Researcher: An asparagine on a target helix meets several residues of this nanobody's CDR3 loop. The target is the Stage 0 sporulation protein A homolog from Oscillospiraceae.

Target sequence: MVRDIIIASSSDKVRAQLRGFVAEMGIMGVIECRSASQTLEFTQRLPSAIIICHRLTDMAPAAMLRLLPPGADMILLISSAQSPLFGMSNVQCMTLPLSRPEFRSAIEKLLRSSSESRIRSGGQRNTADQEIIDKAKHLYMKVNGVSEEDAYAYIRRRSMNESSSIAATARHLLSELANI

Starting nanobody: QVQLVESGGGLVQAGGSLRLSCAASGRTFSTYSMGWFRQAQGKEREFVATIGSYGGPTYYTNSVKGRFTISRDDATNTVYLQMNSLKPEDTAIYYCAALRSPVILKLLKVSGADYWGQGTQVTVSS

A model of the two together, with the target as the first chain:
């Protein structure tokens, strides 16, 4: 199954540049969107799309991500290291200016893992999982006196090290913190 | 279980630098918070610096902030303490410590550590 690529940005220049990068990878027929509303309409018909998201004026990236189908993935292009989307398994951030090798690697990884990822995430997003992630994050912040960014980084890195989902890692962390 | 071995101590003149290393043996080093403590002659062991597991945050005692840097390399199971602008009052035996807990602030106290190294002597001459 071939995943569709949606380029979402309010900037004509950025969309043209991203179209060029994707074409260099041999990927043709990408969908271009100017707004989050337009992007969401396409994802209803394309539930496994990869969204390359740059500045949109009608919706914050966190809000759009929550409305995406569970099989969709997003690459968010940002100008700062702050990431309000941490805790979501279907988003990664890339800092501008964009590195062609890093961009290619990110897209190829998503295309390679699509069937296994979709099977594991083929169900609806679990609100209970998000509540557990939020609890683990906030308790970790409290007991260690660290920022929200630091708590997200810990959970993400632990998840990667343990080869576990973010939600499973958060459950384990909550269990450890509750025994204190 | 983890075993800790410190190295890199020695004699240095005030204003100089040293880098301490702590080699950890055992499995799952990345799951441990790591710390450095020190004990000057006639004094109780005190917290110096801590670094959390999984690339977690760092904490320093006030007297070393801006001069000492704790770091870790999980590929080689090693934690480091880079000590710059050394002062005679930094003279002590430096101990590596480990704690397997997500509560990193426990390693601000001697009682919070699960494992200890044997220590390495640092002497700063005036």
């Amino acid at each position: 199954m071939v995943r569709d690529i949606i380029i979402a940005s309010s900037s004509d220049k950025v969309r043209a540049q991203l179209r060029g990068f994707v074409a260099e990878m041999g990927i043709m027929g990408v969908i271009e969107c100017r707004s989050a509303s337009q992007t969401l309409e396409f994802t209803q018909r394309l539930p496994s799309a990869i969204i390359i998201c740059h500045r949109l004026t009608d919706m914050a990236p966190a809000a759009m991500l929550r409305l995406l189908p569970p099989g969709a993935d997003m690459i968010l292009l940002i100008s700062s290291a702050q990431s309000p989307l941490f805790g979501m398994s279907n988003v990664q951030c890339m800092t501008l200016p964009l590195s062609r090798p890093e961009f290619r690697s990110a897209i190829e990884k998503l295309l390679r893992s699509s069937s296994e990822s979709r099977i594991r995430s083929g169900g609806q997003r679990n609100t209970a999982d998000q509540e557990i992630i939020d609890k683990a994050k906030h308790l970790y912040m409290k007991v260690n006196g660290v920022s929200e960014e630091d708590a997200y980084a810990y959970i993400r890195r632990r998840s990667m090290n343990e080869s576990s989902s973010i939600a499973a890692t958060a459950r384990h962390l909550l269990s450890e913190l509750a025994n204190i | 279980q983890v075993q800790l071995v410190e190295s890199g101590g020695g004699l240095v003149q005030a204003g100089g630098s040293l880098r301490l290393s702590c080699a950890a043996s055992g499995r799952t080093f990345s799951t441990y918070s790591m710390g450095w403590f020190r004990q000057a002659q006639g004094k109780e062991r005190e917290f110096v610096a801590t670094i959390g597991s999984y690339g977690g945050p760092t904490y320093y005692t006030n007297s070393v902030k801006g001069r000492f840097t704790i770091s870790r390399d999980d590929a080689t199971n090693t934690v480091y303490l880079q000590m710059n602008s050394l002062k005679p009052e930094d003279t002590a035996i430096y101990y590596c410590a480990a704690l397997r807990s997500p509560v990193i602030l426990k390693l601000l106290k001697v009682s919070g550590a699960d494992y200890w190294g044997q220590g390495t002597q640092v002497t700063v001459s005036s």

Where do they touch?

Modeller: No binder here has been made or tested; structures and binding effects alike are predictions. That asparagine is target N144, met by binder P102, I104 and L105, while CDR2 reaches target Y154, R157 and their neighbours. Numbering is sequential along each chain, not an antibody scheme, and every residue from 140 upward is the target's. Each round is compared with the incumbent, the best design so far.

Researcher: With P102L, does the binder become less sticky?

Modeller: Yes, it is predicted to be less sticky. Binder P102 rests against target L173, E176 and L177, and its backbone hydrogen-bonds to N144. The leucine variant has no reliable pose, perhaps because proline's ring shapes the loop. Proline stays.

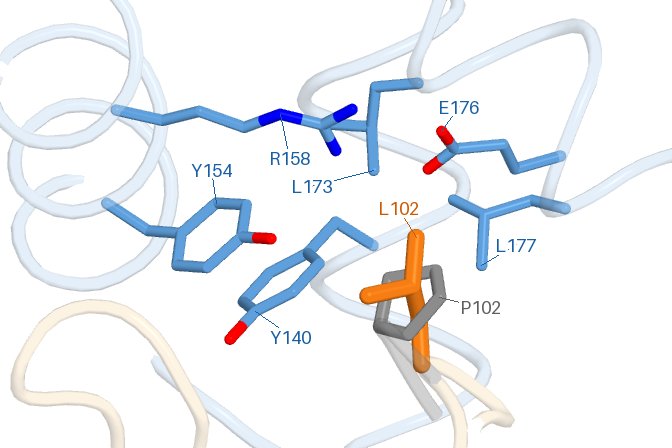
P102L is shown near target L173, E176 and L177, with the old side chain gray, the new one orange and target residues blue. Dashes in these pictures mark polar contacts in a single prediction; the text goes by what most predictions agree on, which may be fewer bonds.

Researcher: True or false: V103S and the incumbent bind about equally?

Modeller: True, as modelled. Valine lies against target V143 and I180, which the small, polar serine only grazes. That hydrophobic contact seems to contribute little, but with no gain, valine remains.

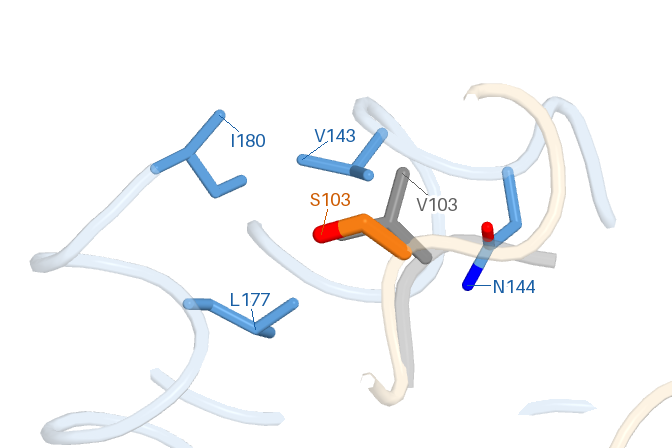
V103S is shown with target V143, N144, L177 and I180.

Researcher: Does S53F+K106R make a better or a worse binder?

Modeller: A worse one, by prediction, so neither is kept. Binder S53 only brushes target Y154, and K106 has no lasting contact. The variant cannot be placed confidently. Phenylalanine may crowd Y154, but either mutation could be responsible.

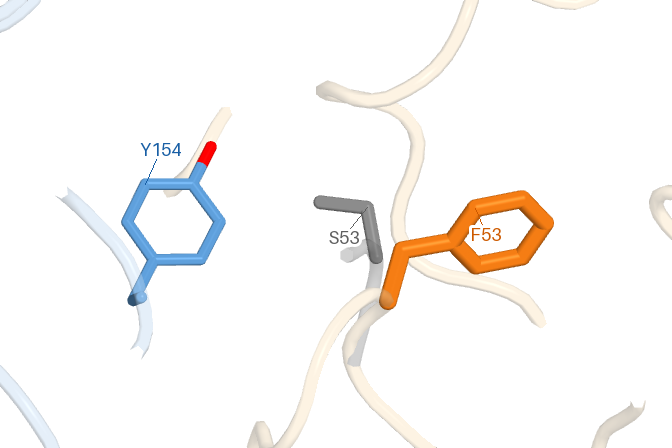
S53F is shown beside target Y154.

Researcher: Does P102G+V103G loosen the binder's hold?

Modeller: Yes, the computed hold is weaker, and the incumbent stands. The original pair covers target V143, L173, L177 and I180; the glycines yield no dependable pose. They remove nonpolar surface and probably make the loop too flexible.

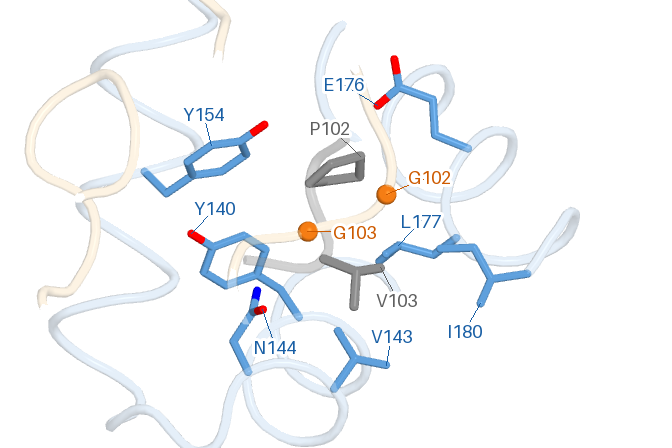
P102G+V103G is laid onto the earlier design's pose, near target V143, N144, L177 and I180.

Researcher: Suppose I say Y54R+P57I binds about as well as the incumbent.

Modeller: False; it is predicted to bind far worse and is dropped. Binder Y54 lies against target Y154, R158 and N161 and hydrogen-bonds to E162, while P57 meets V146. The new pose is uncertain. Arginine might be repelled by R157 and R158, or losing proline might reshape CDR2.

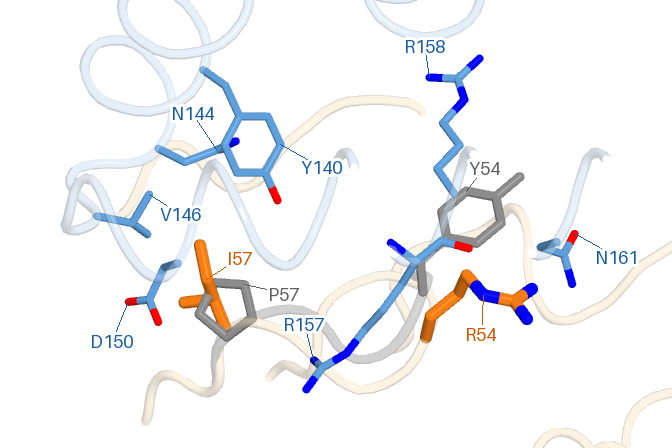
Y54R+P57I is laid onto the earlier design's pose, near target V146, R157, R158 and N161.

Researcher: Is the binder better or worse with L105R?

Modeller: Better in the prediction, making this the incumbent. Arginine keeps leucine's packing against target N144 and adds a backbone hydrogen bond to it. Since that bond uses the main chain, the benefit may come from how the loop sits rather than from charge.

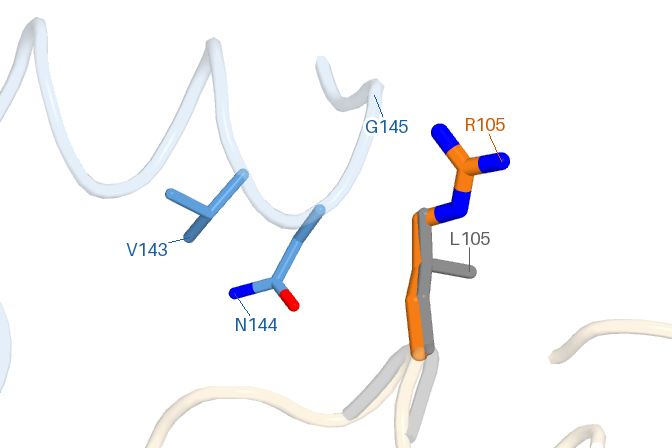
L105R is shown with target V143, N144 and G145.

Researcher: Does I104L make it less sticky?

Modeller: Yes, as modelled, so isoleucine stays. Leucine retains the backbone hydrogen bond to target N144 but loses the packing against it. The side chains are isomers, which suggests that shape matters here.

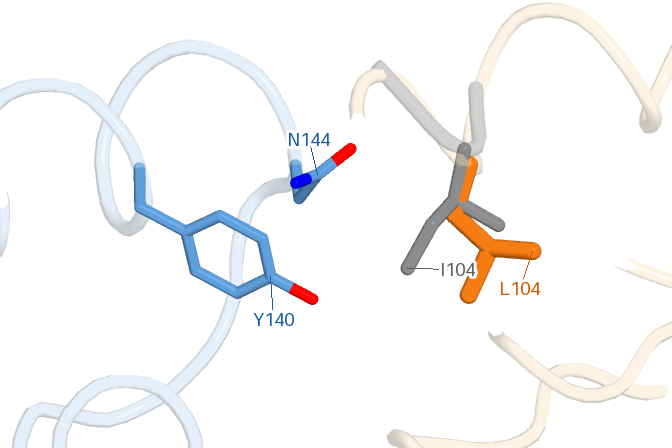
I104L is shown with target Y140 and N144.

Researcher: I104Q binds about as well as the incumbent: true or false?

Modeller: False; expected binding is weaker, and it is set aside. Polar glutamine also keeps the backbone bond without packing against target N144. Elsewhere, binder Y54 loses a backbone hydrogen bond to target R157, which may add to the cost.

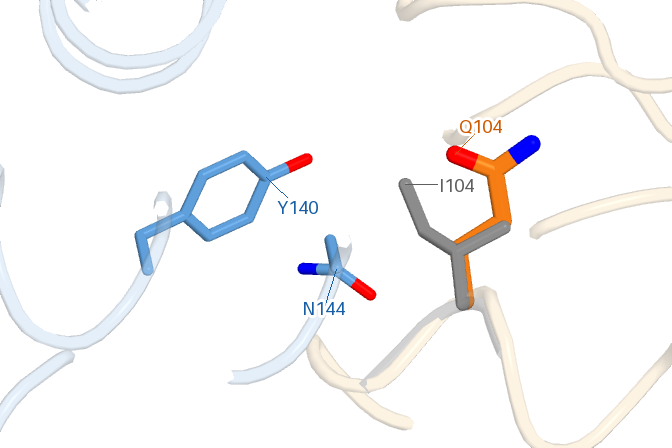
I104Q is shown with target Y140 and N144.

Researcher: How would you assess Y54W, better or worse?

Modeller: Worse, by prediction, so tyrosine remains. Tryptophan still meets target Y154, R158 and N161 and keeps the backbone bond to R157, but trades packing against R157 for E162. Binder S30 also loses its hydrogen bond to N161. The larger ring may shift the fit.

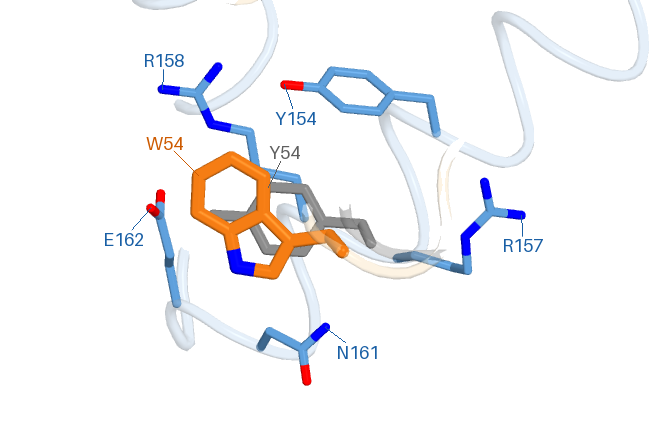
Y54W is shown with target Y154, R157, R158, N161 and E162.

Researcher: Does S53G weaken the grip?

Modeller: No, the modelled grip is about equal, and the incumbent holds. Serine and glycine both just skim target Y154. The bond from binder S30 to target N161 disappears here too, apparently at little cost.

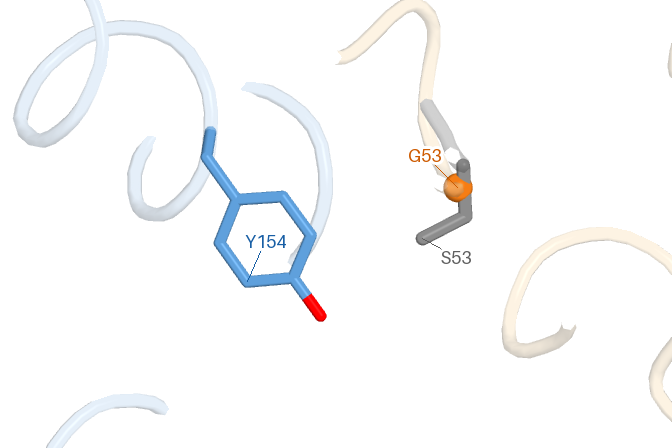
S53G is shown beside target Y154.

Researcher: Is it true that P102R leaves binding about the same?

Modeller: No; predicted binding is far worse, and proline stays. Its contacts with target N144, L173, E176 and L177 give way to an unreliable pose. A long, charged side chain probably suits this partly nonpolar patch poorly, despite the acidic E176.

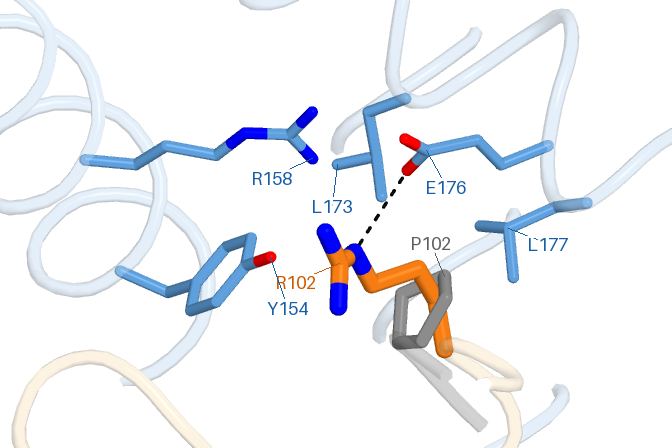
P102R is shown with target R158, L173, E176 and L177.

Researcher: Does P102T+V103P help or hurt?

Modeller: It hurts computed binding greatly and is discarded. The incumbent's packing around target V143, L173 and I180 has no trustworthy counterpart in the variant. Moving proline along by one position may restrain the wrong part of the backbone, though the mutations are not separated.

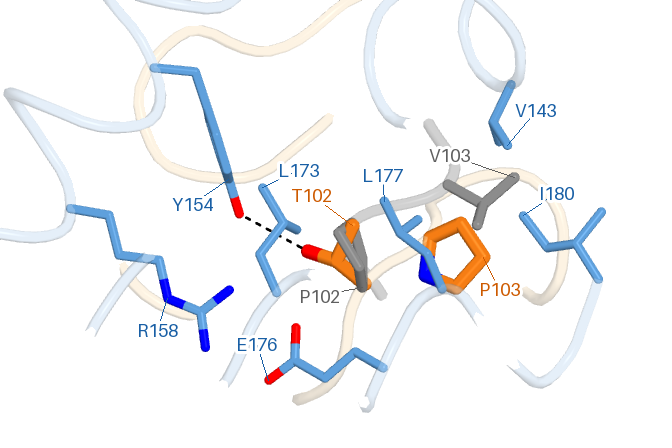
P102T+V103P is shown with target V143, L173, E176, L177 and I180.

Researcher: With S53N+Y59L, is the binder less sticky?

Modeller: No, it is predicted to be stickier, and both carry forward. Binder N53 hydrogen-bonds to and lies against target Y154, which serine hardly reached. L59 gives up tyrosine's bond to the N144 backbone and only grazes N144 and G145. Meanwhile, binder P57 gains packing against Y140 and D150, R105 gains V143, and S30 loses its N161 bond. This round alone cannot divide the credit.

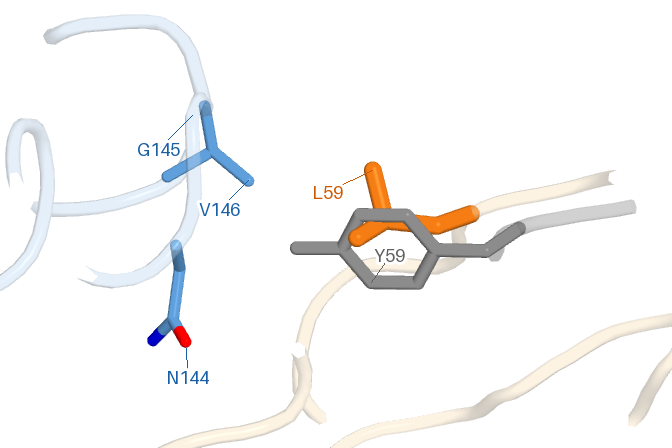
Y59L is shown with target N144, G145 and V146.

Researcher: True or false: S30N roughly matches the incumbent?

Modeller: True, in the prediction, so serine stays. Asparagine turns a glancing contact with target N161 into a hydrogen bond, which may merely replace bonds to water.

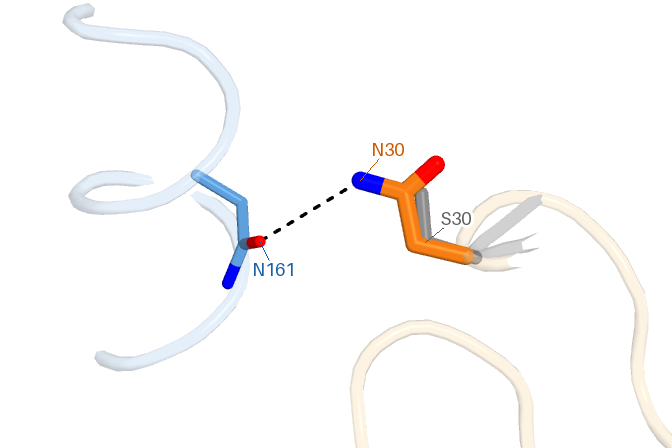
S30N is shown beside target N161.

Researcher: Would G56F+P102I give a better or a worse binder?

Modeller: A far worse one, as modelled; neither is kept. Binder G56 lightly touches target Y140, Y154 and R157, while P102 engages N144, L173 and E176. No convincing pose emerges. Phenylalanine may lack room, and isoleucine lacks proline's ring, but their effects cannot be untangled.

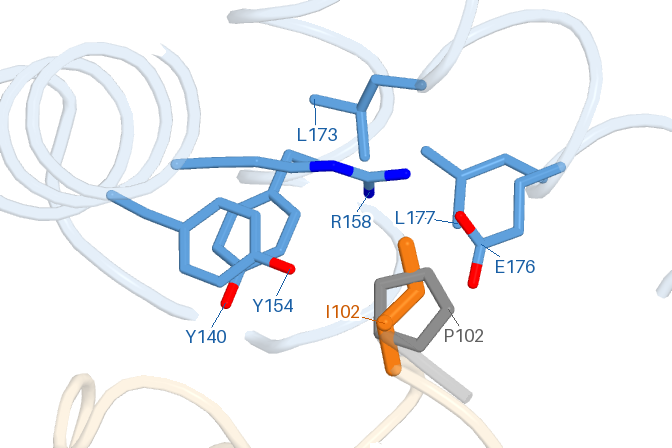
P102I is shown with target Y140, L173, E176 and L177.

Researcher: Does I104F reduce stickiness?

Modeller: No, predicted stickiness rises, and this becomes the incumbent. Phenylalanine preserves both the backbone bond and the packing at target N144, and also reaches V146. Its broad nonpolar ring plausibly outweighs binder R105's lost contact with V143.

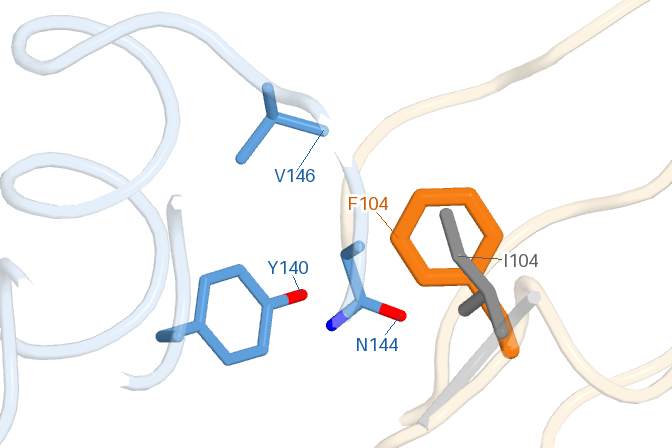
I104F is shown with target Y140, N144 and V146.

Researcher: Y54L+R105K and the incumbent bind about equally. Is that so?

Modeller: No; computed binding is far worse, so the incumbent stands. Binder L54 keeps the R157 backbone bond and packing against R158 and N161, but loses target Y154. K105 contacts N144 just as arginine does. The lost aromatic contact is the visible suspect, though lysine may contribute.

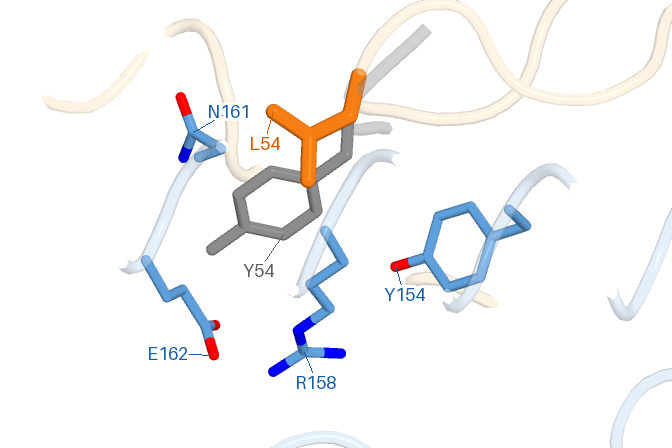
Y54L is shown with target Y154, R158, N161 and E162.

Researcher: Is the binder better or worse with N53S?

Modeller: Worse, by prediction, so asparagine stays. Serine still hydrogen-bonds to target Y154 but no longer packs against it. This single reversal suggests that asparagine's larger amide contributes through fit.

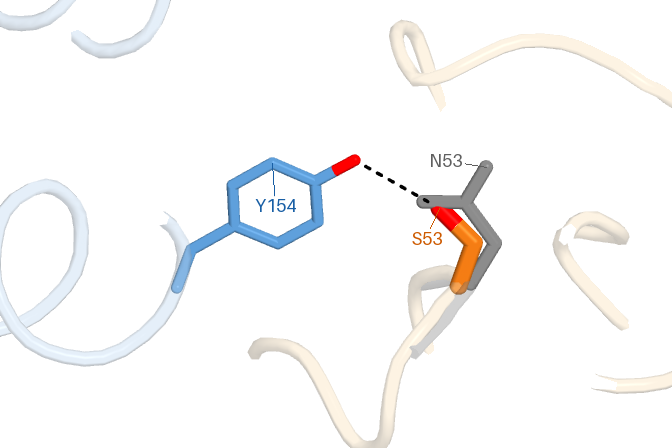
N53S is shown beside target Y154.

Researcher: Which design comes out best overall?

Modeller: The one carrying S53N+Y59L+I104F+L105R. It is predicted to bind far better than the start, with a confidently modelled interface.

Its sequence: QVQLVESGGGLVQAGGSLRLSCAASGRTFSTYSMGWFRQAQGKEREFVATIGNYGGPTLYTNSVKGRFTISRDDATNTVYLQMNSLKPEDTAIYYCAALRSPVFRKLLKVSGADYWGQGTQVTVSS

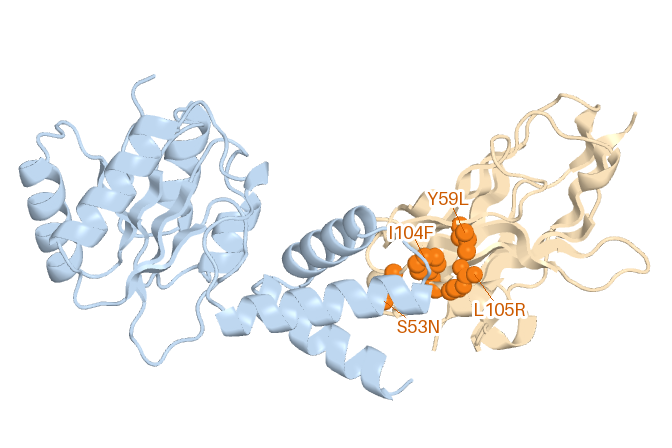
The final complex is shown with the target pale blue, the binder pale orange and side chains that differ from the start as orange spheres.

Researcher: What does this target want from a binder?

Modeller: The predictions favor a CDR3 that hydrogen-bonds to target N144 through the backbones of positions 102, 104 and 105. That goes with a compact, rigid proline at 102 against L173 and E176, an aromatic phenylalanine at 104 reaching V146, and arginine over leucine at 105.

In CDR2, they favor asparagine's amide at 53 and tyrosine's ring at 54 against target Y154. The backbones of 54 and 55 bond to R157, and P57 lies against Y140, V146 and D150.

Serine at binder 103 and asparagine at 30 appear tolerated. The predictions argue against replacing P102, exchanging Y54 even for a larger ring, or choosing side chains at 53 and 104 that keep a hydrogen bond but surrender the packing around it.